Changing a nanobody against a Eubacterium Rossmann fold protein

The target is a TIGR00730 family Rossmann fold protein from Eubacterium sp.: MAFACVFCSASKSIDKGYIYEAEKVGEILSEYGYDLVYGGDKVGLMGAISQSMKKNNSKIVGVCVKDMYYEEKYNENCDEIVICDGLSERKQCMKKMADLFLVLPGGIGTLDELIEVISEKKLGYMKQTIIIYDSKGIYDEFFFGIENLIKEKFIKSDIRTLWYRVSDLKSLINMLDREKMKQV

The starting binder was a 125-residue nanobody: QVQLQESGGGLVQAGGSLRLSCAASGGIFSRNAMGWFRQAPGKEREFVAASGRIVGITYYADSVRGRFTISRDNAKNTVYLEMNSLKPEDTAVYYCAALKHLIYGSTDPDEVDFWGQGTQVTVSS

Here is the predicted structure of the unmutated complex.
């Protein structure tokens, strides 16, 4: 059993195209035998991918903070819900379970999670593959900022080897095929 | 129907060890996280430890962390509490619990789906 840890938005107001892509990403992850660990929300991209993977017989583990739980904002359809004291522990719990990281579109919380796993991988604290699915280029300006930091020598250029950006489902499938070959 | 049966309680000297067992029936193990609570005389029931159903994550109350270990045996539908370095303050009735969710730190007793009948642990000085 392998877990894909997915970082993504729970925003309700996003374009339906992002929702559709999250649903398709979920189908593909389930076809590759992944179970899901994610932020535990029932709306936005979190809702889309968790419902898609559940429908395709993956086990769904939600990791949320106490405020989210007591405000009843968590996804009750998860197979298990882990409730953490705060955001730091939530990220630790999610990372502990992950065999693969997959980043979908999201806001500041998604970027926080992405930067944390990149930083830990840079320092050698983890080895999991980090895949960023971004068909619409929503992260282009963020990565341009990283390139500026490399240009100014605050970051070494080998940091680019720590993640894989893919812009379509075919490229995602190719990355998952490569990941599956490592497990043989 | 659905039952939780504790065993392993008893009298022990301070510094000693005990292992509590809780056998679950009625499909509890396949649906629930499992945990332990305790209640000392004149006090409210308090959280001790919990273990997740799907994930190997465990939580402990601060007062027992490092001394107690929770574990699951899915083949036997049994959860264990290994209690080491016991103190007189650990004296209580210990209850097995089937939890709705795995909650960090302290789980509210109202979040428990099913309770066991309890087993007495007495730690003498």
């Amino acid at each position: 059993m392998a877990f894909a840890c997915v970082f993504c938005s729970a925003s309700k107001s996003i374009d339906k195209g992002y929702i559709y892509e999250a649903e398709k990403v979920g189908e593909i992850l389930s076809e590759y035998g992944y179970d899901l660990v994610y932020g535990g929300d029932k709306v936005g991209l979190m809702g889309a991918i968790s419902q898609s993977m559940k429908k395709n017989n993956s086990k769904i583990v939600g990791v949320c903070v106490k405020d989210m739980y007591y405000e009843e904002k968590y996804n009750e359809n998860c197979d298990e819900i882990v409730i953490c004291d705060g955001l730091s522990e939530r990220k630790q719990c999610m990372k502990k379970m992950a065999d693969l990281f997959l980043v979908l579109p999201g806001g500041i919380g998604t970027l926080d999670e992405l930067i944390e796993v990149i930083s830990e991988k840079k320092l050698g604290y983890m080895k999991q593959t980090i895949i960023i699915y971004d068909s619409k280029g929503i992260y282009d300006e963020f990565f341009f900022g990283i390139e500026n930091l490399i240009k100014e020598k605050f970051i070494k250029s080998d940091i680019r080897t720590l993640w894989y950006r893919v812009s379509d489902l075919k490229s995602l499938i190719n990355m998952l095929d490569r990941e599956k070959m490592k497990q043989v | 129907q659905v039952q939780l049966q504790e065993s392993g309680g008893g009298l022990v000297q301070a510094g000693g060890s005990l292992r509590l067992s809780c056998a679950a029936s009625g499909g509890i193990f396949s649906r629930n996280a499992m945990g332990w609570f305790r209640q000392a005389p004149g006090k409210e029931r308090e959280f001790v430890a919990a273990s997740g159903r799907i994930v190997g994550i465990t939580y402990y109350a601060d007062s027992v962390r490092g001394r107690f270990t929770i574990s699951r045996d899915n083949a036997k539908n049994t959860v264990y509490l290994e209690m080491n370095s016991l103190k007189p303050e650990d004296t209580a009735v210990y209850y097995c619990a089937a939890l709705k969710h795995l909650i960090y730190g302290s789980t509210d007793p109202d979040e428990v789906d099913f309770w066991g009948q309890g087993t007495q642990v007495t730690v003498s000085s």

The site centered on a target strand running from E80 to C84. The nanobody's CDR2 met the E80 end and reached toward target F3, V61, C93 and M97. Its CDR3 paired with the strand's backbone at I81 and I83 and touched target Y69 on a nearby helix.

All structures and outcomes here came from computational prediction, and real binding may differ. Numbering is sequential along each chain, with no antibody scheme. Mutations are always in the nanobody, and the parent sequence is the best design up to that point, initially the starting binder.

1. With R to A at position 53 and I to D at position 54, the binder was predicted to underperform the parent sequence. In CDR2, R53 had hydrogen bonded to the backbone of target D79, while I54 lay against target F3, V61, D79 and E80. The variant could not be placed reliably, but an aspartate beside two acidic residues was a plausible liability.

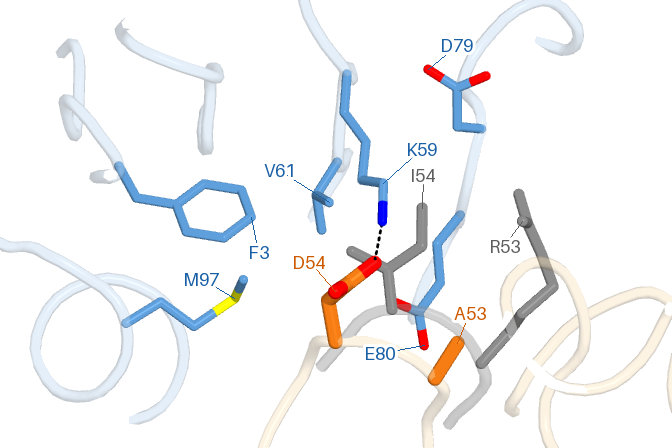
Positions 53 (R to A) and 54 (I to D) near target F3, V61, D79 and E80, with old side chains gray, new ones orange and the target blue. Here and below, any dashes link polar atoms that lie close in one sampled model; the discussion ignores those that don't recur across predictions.

2. After L to F at position 102 and Y to S at position 104, predicted affinity fell. In CDR3, L102 had rested on target V82, and Y104 had covered target C84, D85 and E89. Serine could cover little of that surface, though the variant's position was too uncertain to confirm this.

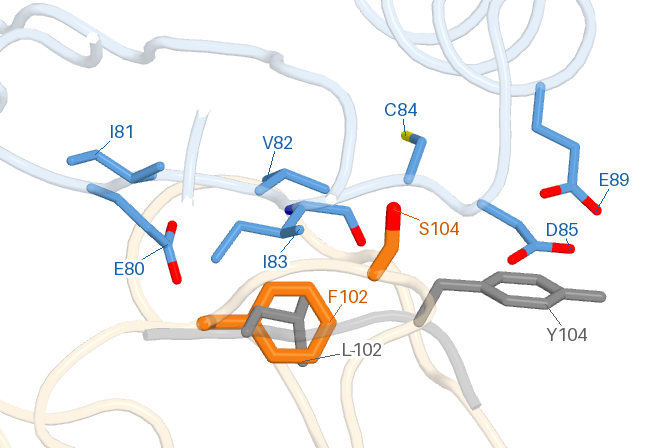
Positions 102 (L to F) and 104 (Y to S), laid onto the parent's pose beside target V82, C84, D85 and E89.

3. Combining I to V at position 54, I to T at position 57 and E to D at position 111 reduced modelled affinity. I57 had touched target C93 and M97, and E111 had hydrogen bonded to target Y69. All three replacements were smaller and may have fallen short of their partners, but no dependable pose emerged.

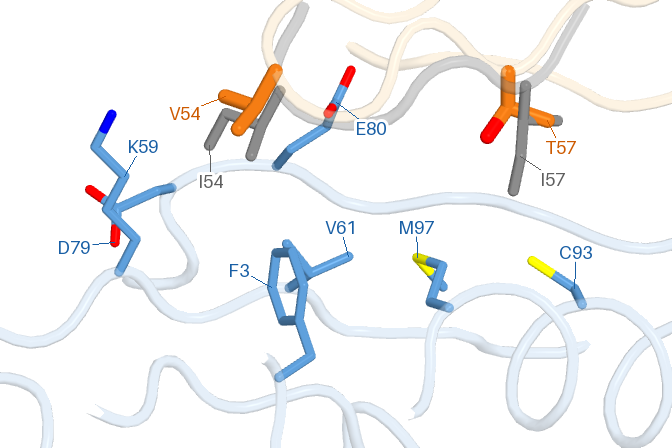
Positions 54 (I to V) and 57 (I to T), laid onto the parent's pose near target V61, E80, C93 and M97.

4. For G to Y at position 52 with L to D at position 102, the computed change in binding was a large decrease. The geometry was unresolved. G52 had only grazed target E80, and a ring there may have crowded the loop. Aspartate at 102 would also be a poor partner for the hydrophobic target V82.

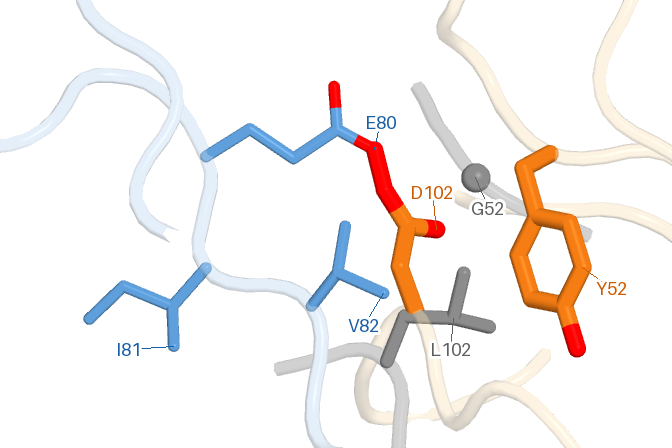
Positions 52 (G to Y) and 102 (L to D) beside target E80, I81 and V82.

5. According to the prediction, G to R at position 52, Y to G at position 59 and I to L at position 103 made the binder much worse at holding the target. Y59 had leaned on target V82, and I103 on target I83. Glycine removed the Y59 ring entirely, but without a trustworthy pose the cause stayed open.

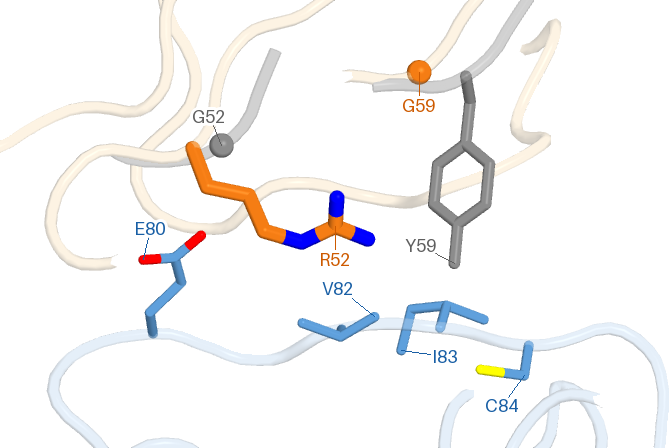
Positions 52 (G to R) and 59 (Y to G) near target E80, V82 and I83.

6. Given L to Y at position 102, Y to Q at position 104 and E to G at position 111, the binder was expected to fall far behind the parent sequence. Its placement was unclear. Glycine could not replace E111's bond to target Y69, and flexible, polar glutamine may have sat poorly against target C84.

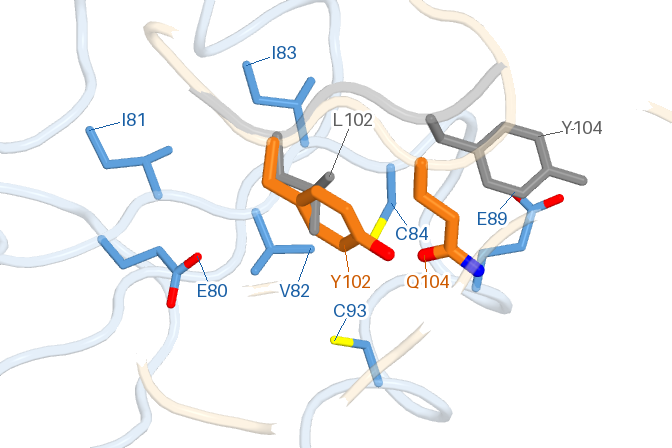
Positions 102 (L to Y) and 104 (Y to Q) near target V82, I83, C84 and E89.

7. With A to Y at position 33 and G to K at position 52, predicted affinity diminished. A33, in CDR1, had only brushed target E80, as had G52. Lysine might seem a natural partner for that glutamate, yet no convincing complex formed. Every large residue tried at 52 appeared in a losing variant, suggesting limited room, although none was tested alone.

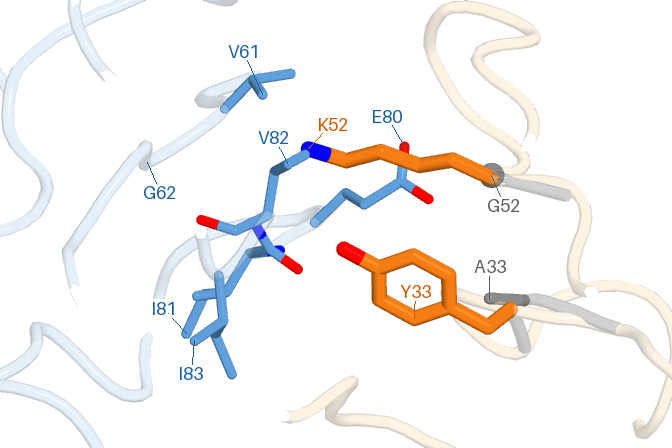
Positions 33 (A to Y) and 52 (G to K), laid onto the parent's pose near target E80, I81 and V82.

8. Pairing L to F at position 102 with Y to L at position 104 left modelled affinity about the same, and the parent sequence stayed. F102 kept the backbone bonds to target I81 and I83 and the contact with V82. L104 still held target I83 and C84 but gave up K66, D85 and E89. Only position 104 differed from variant 2, so leucine suited it better than serine, probably by covering more of C84.

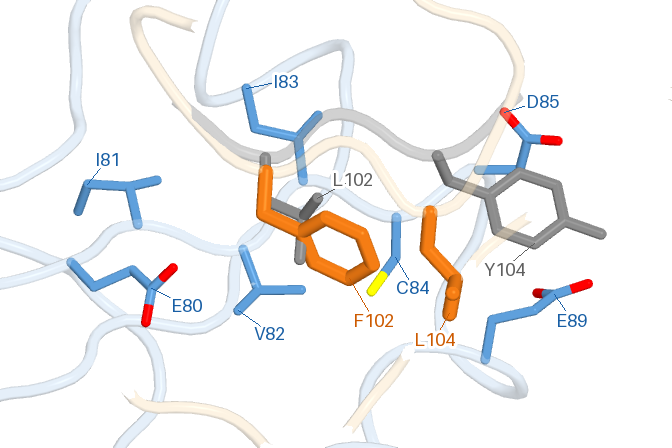
Positions 102 (L to F) and 104 (Y to L) along target I81, V82, I83 and C84.

9. For I to L at position 57 with Y to T at position 104, computed binding increased. L57 stayed on target M97 and traded C93 for K96, while I54 picked up target K59. T104 let go of target K66 and D85, kept C84, and added hydrogen bonds to E89 and the I83 backbone. Threonine offers both a hydroxyl and a methyl group, which may suit this partly polar spot. Both mutations were carried forward.

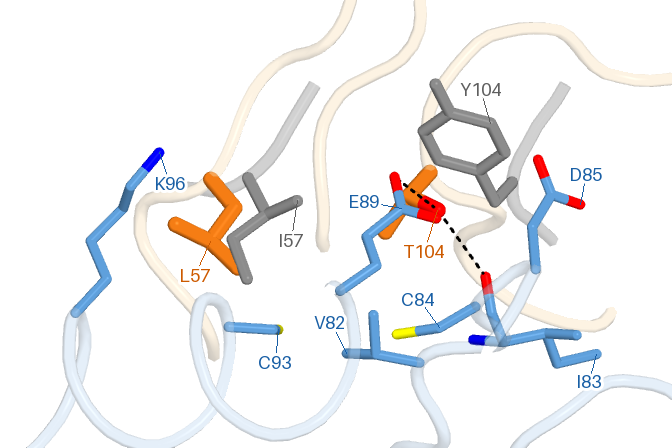
Positions 57 (I to L) and 104 (Y to T) near target I83, C84, E89 and K96.

10. The model found that A to P at position 33, R to K at position 53 and I to F at position 103 made the binder much better at holding the target. P33 remained marginal to the interface. K53 kept arginine's hydrogen bonds and also lay along target E80, a good setting for a positive charge. F103 spanned target I83 and Y69, where isoleucine had reached only I83. E111 settled against Y69 with a hydrogen bond, while L102 slipped off target V82. The added ring contact plausibly helped, but no mutation was isolated. All three entered the parent sequence.

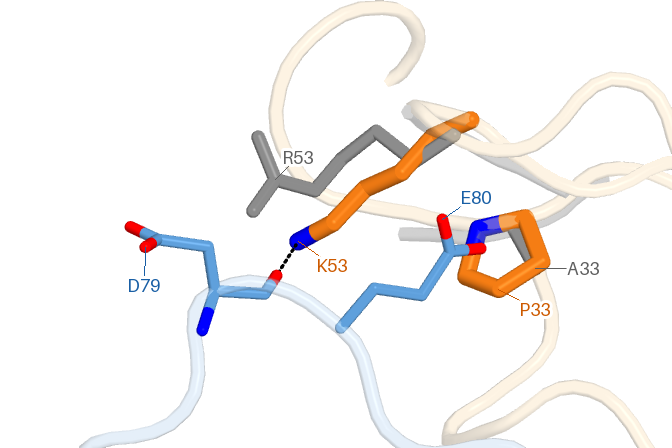
Positions 33 (A to P) and 53 (R to K) near target D79 and E80.

11. With V to K at position 55, L to Y at position 57 and F to S at position 103, the binder was predicted to do far worse than the parent sequence. V55 had nestled against target V61 and M97, but K55 found no stable partner. Y57 only skimmed M97. S103 bonded to the target's I83 backbone but left Y69, as did E111. Smaller gains elsewhere apparently could not offset the lost hydrophobic contact in both loops.

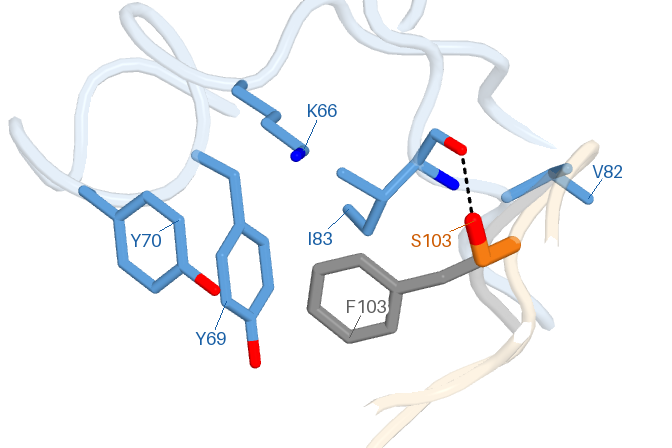
Position 103 (F to S) near target Y69, V82 and I83.

12. After F to Y at position 103, T to G at position 104 and E to K at position 111, expected affinity dropped sharply. Y103 touched target I83 but no longer Y69. G104 kept only its backbone bond to I83, losing target C84 and E89. K111 left Y69 and hardly reached target Y70. Backbone pairing survived, so the missing side-chain contacts were the likelier cause.

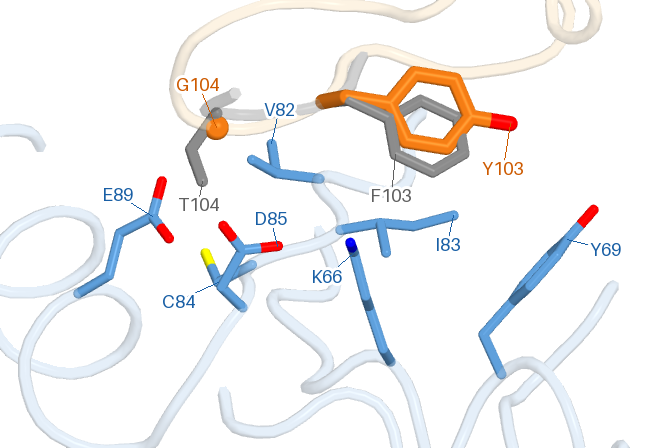
Positions 103 (F to Y) and 104 (T to G) near target Y69, I83, C84 and E89.

13. Changing H to S at position 101 and L to A at position 102 greatly reduced modelled affinity. S101 still touched target Y69, I81 and I83, and A102 kept the backbone bonds to I81 and I83. The unchanged partners did not explain the loss, though smaller side chains probably buried less surface.

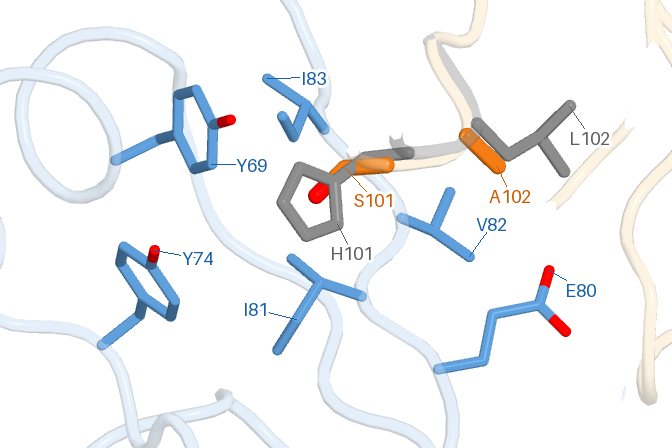
Positions 101 (H to S) and 102 (L to A) beside target Y69, I81 and I83.

14. For K to A at position 53, F to S at position 103 and E to Y at position 111, computed binding showed a steep decrease. A53 lost the bond to target D79, and V55 lost its backbone bond to target E80. S103 abandoned target Y69 and scarcely met I83. Y111 rested on Y69 without a hydrogen bond. As in variant 11, serine seemed too small to bridge Y69 and I83.

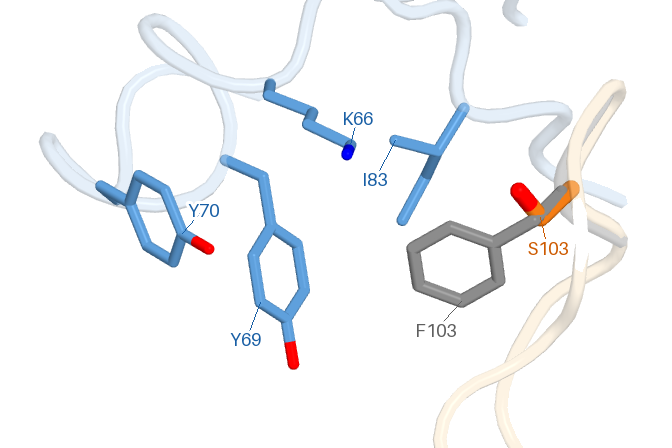
Position 103 (F to S) near target K66, Y69, Y70 and I83.

15. By the prediction, R to K at position 31, G to D at position 56 and D to R at position 108 made the binder better at holding the target. Positions 31 and 56 had no lasting target contact before or after. D108 had none either, but the longer R108 hydrogen bonded to target Y70. That bond was the most visible explanation, although the mutations were only tested together. All three were kept.

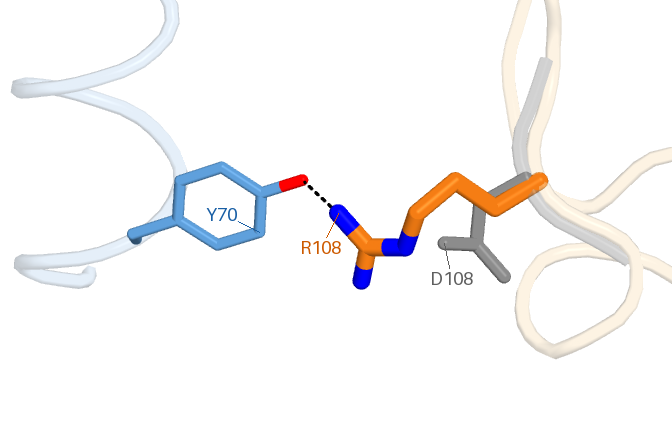
Position 108 (D to R) beside target Y70.

16. With I to H at position 54, V to Y at position 55 and H to L at position 101, the binder was expected to trail the parent sequence badly. H54 kept its backbone bond to target E80 but no longer lay against K59, D79 or E80. Y55 reached target F3 but lost V82 and its own E80 bond, and L57 left target K96. L101 added target Y74, which apparently could not make up for a disturbed CDR2.

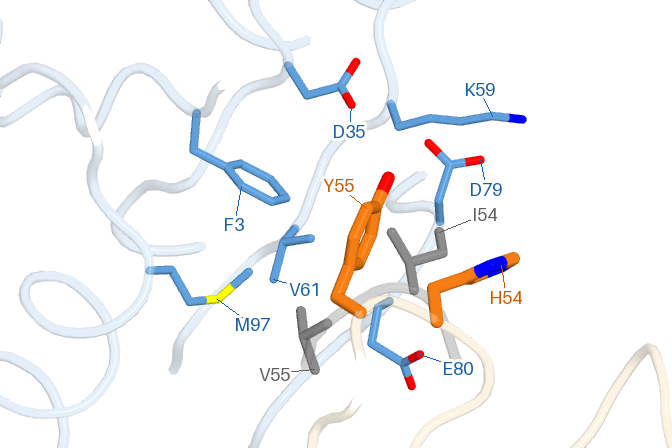
Positions 54 (I to H) and 55 (V to Y) near target F3, K59, V61, E80 and M97.

17. After H to N at position 101 and L to D at position 102, predicted affinity fell heavily. N101 hydrogen bonded to target Y69 and still touched I83, but lost I81. D102 preserved the backbone pairing while bringing its negative charge close to target E80. Repulsion there probably contributed, and may have done so in variant 4 too.

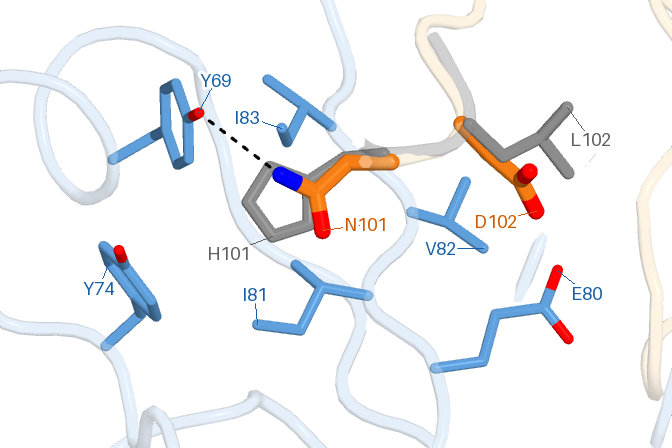
Positions 101 (H to N) and 102 (L to D) near target Y69, E80, I81 and I83.

The best design was variant 15, which also carried the mutations of variants 9 and 10. It had a confidently modelled interface and was predicted to bind far better than the starting nanobody: QVQLQESGGGLVQAGGSLRLSCAASGGIFSKNPMGWFRQAPGKEREFVAASGKIVDLTYYADSVRGRFTISRDNAKNTVYLEMNSLKPEDTAVYYCAALKHLFTGSTRPDEVDFWGQGTQVTVSS

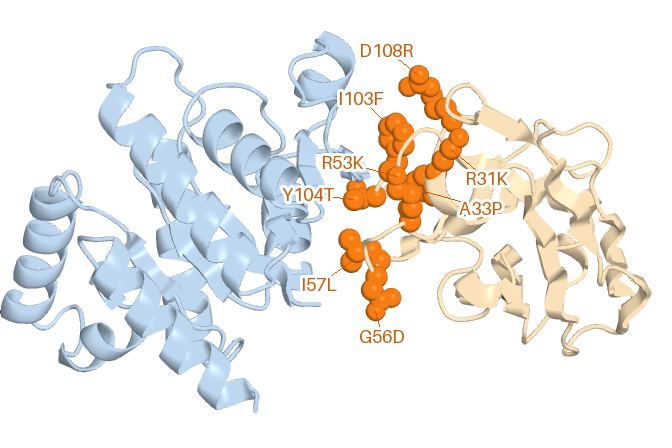
The final complex, with the target pale blue, the nanobody pale orange and side chains that differ from the start shown as orange spheres.

The predictions favor a binder that holds the target strand through backbone bonds, from positions 53 to 55 onto target E80 and from 102 and 104 onto target I81 and I83. In CDR2, they favor lysine at 53 beside target D79 and E80, followed by aliphatic side chains: isoleucine at 54, valine at 55 against target V61, V82 and M97, and leucine at 57 against target K96 and M97.

In CDR3, they favor histidine at 101 and phenylalanine at 103 across target Y69 and I83, with leucine or possibly phenylalanine at 102 over target V82. Threonine at 104, arginine at 108 and glutamate at 111 supply hydrogen bonds to target E89, Y70 and Y69, respectively.

Because mutations always came in groups, the cautions are inferences. The predictions argue against acids at 54 or 102 near target E80, bulk at 52, charge or large rings at 55, and very small side chains at 101 to 104.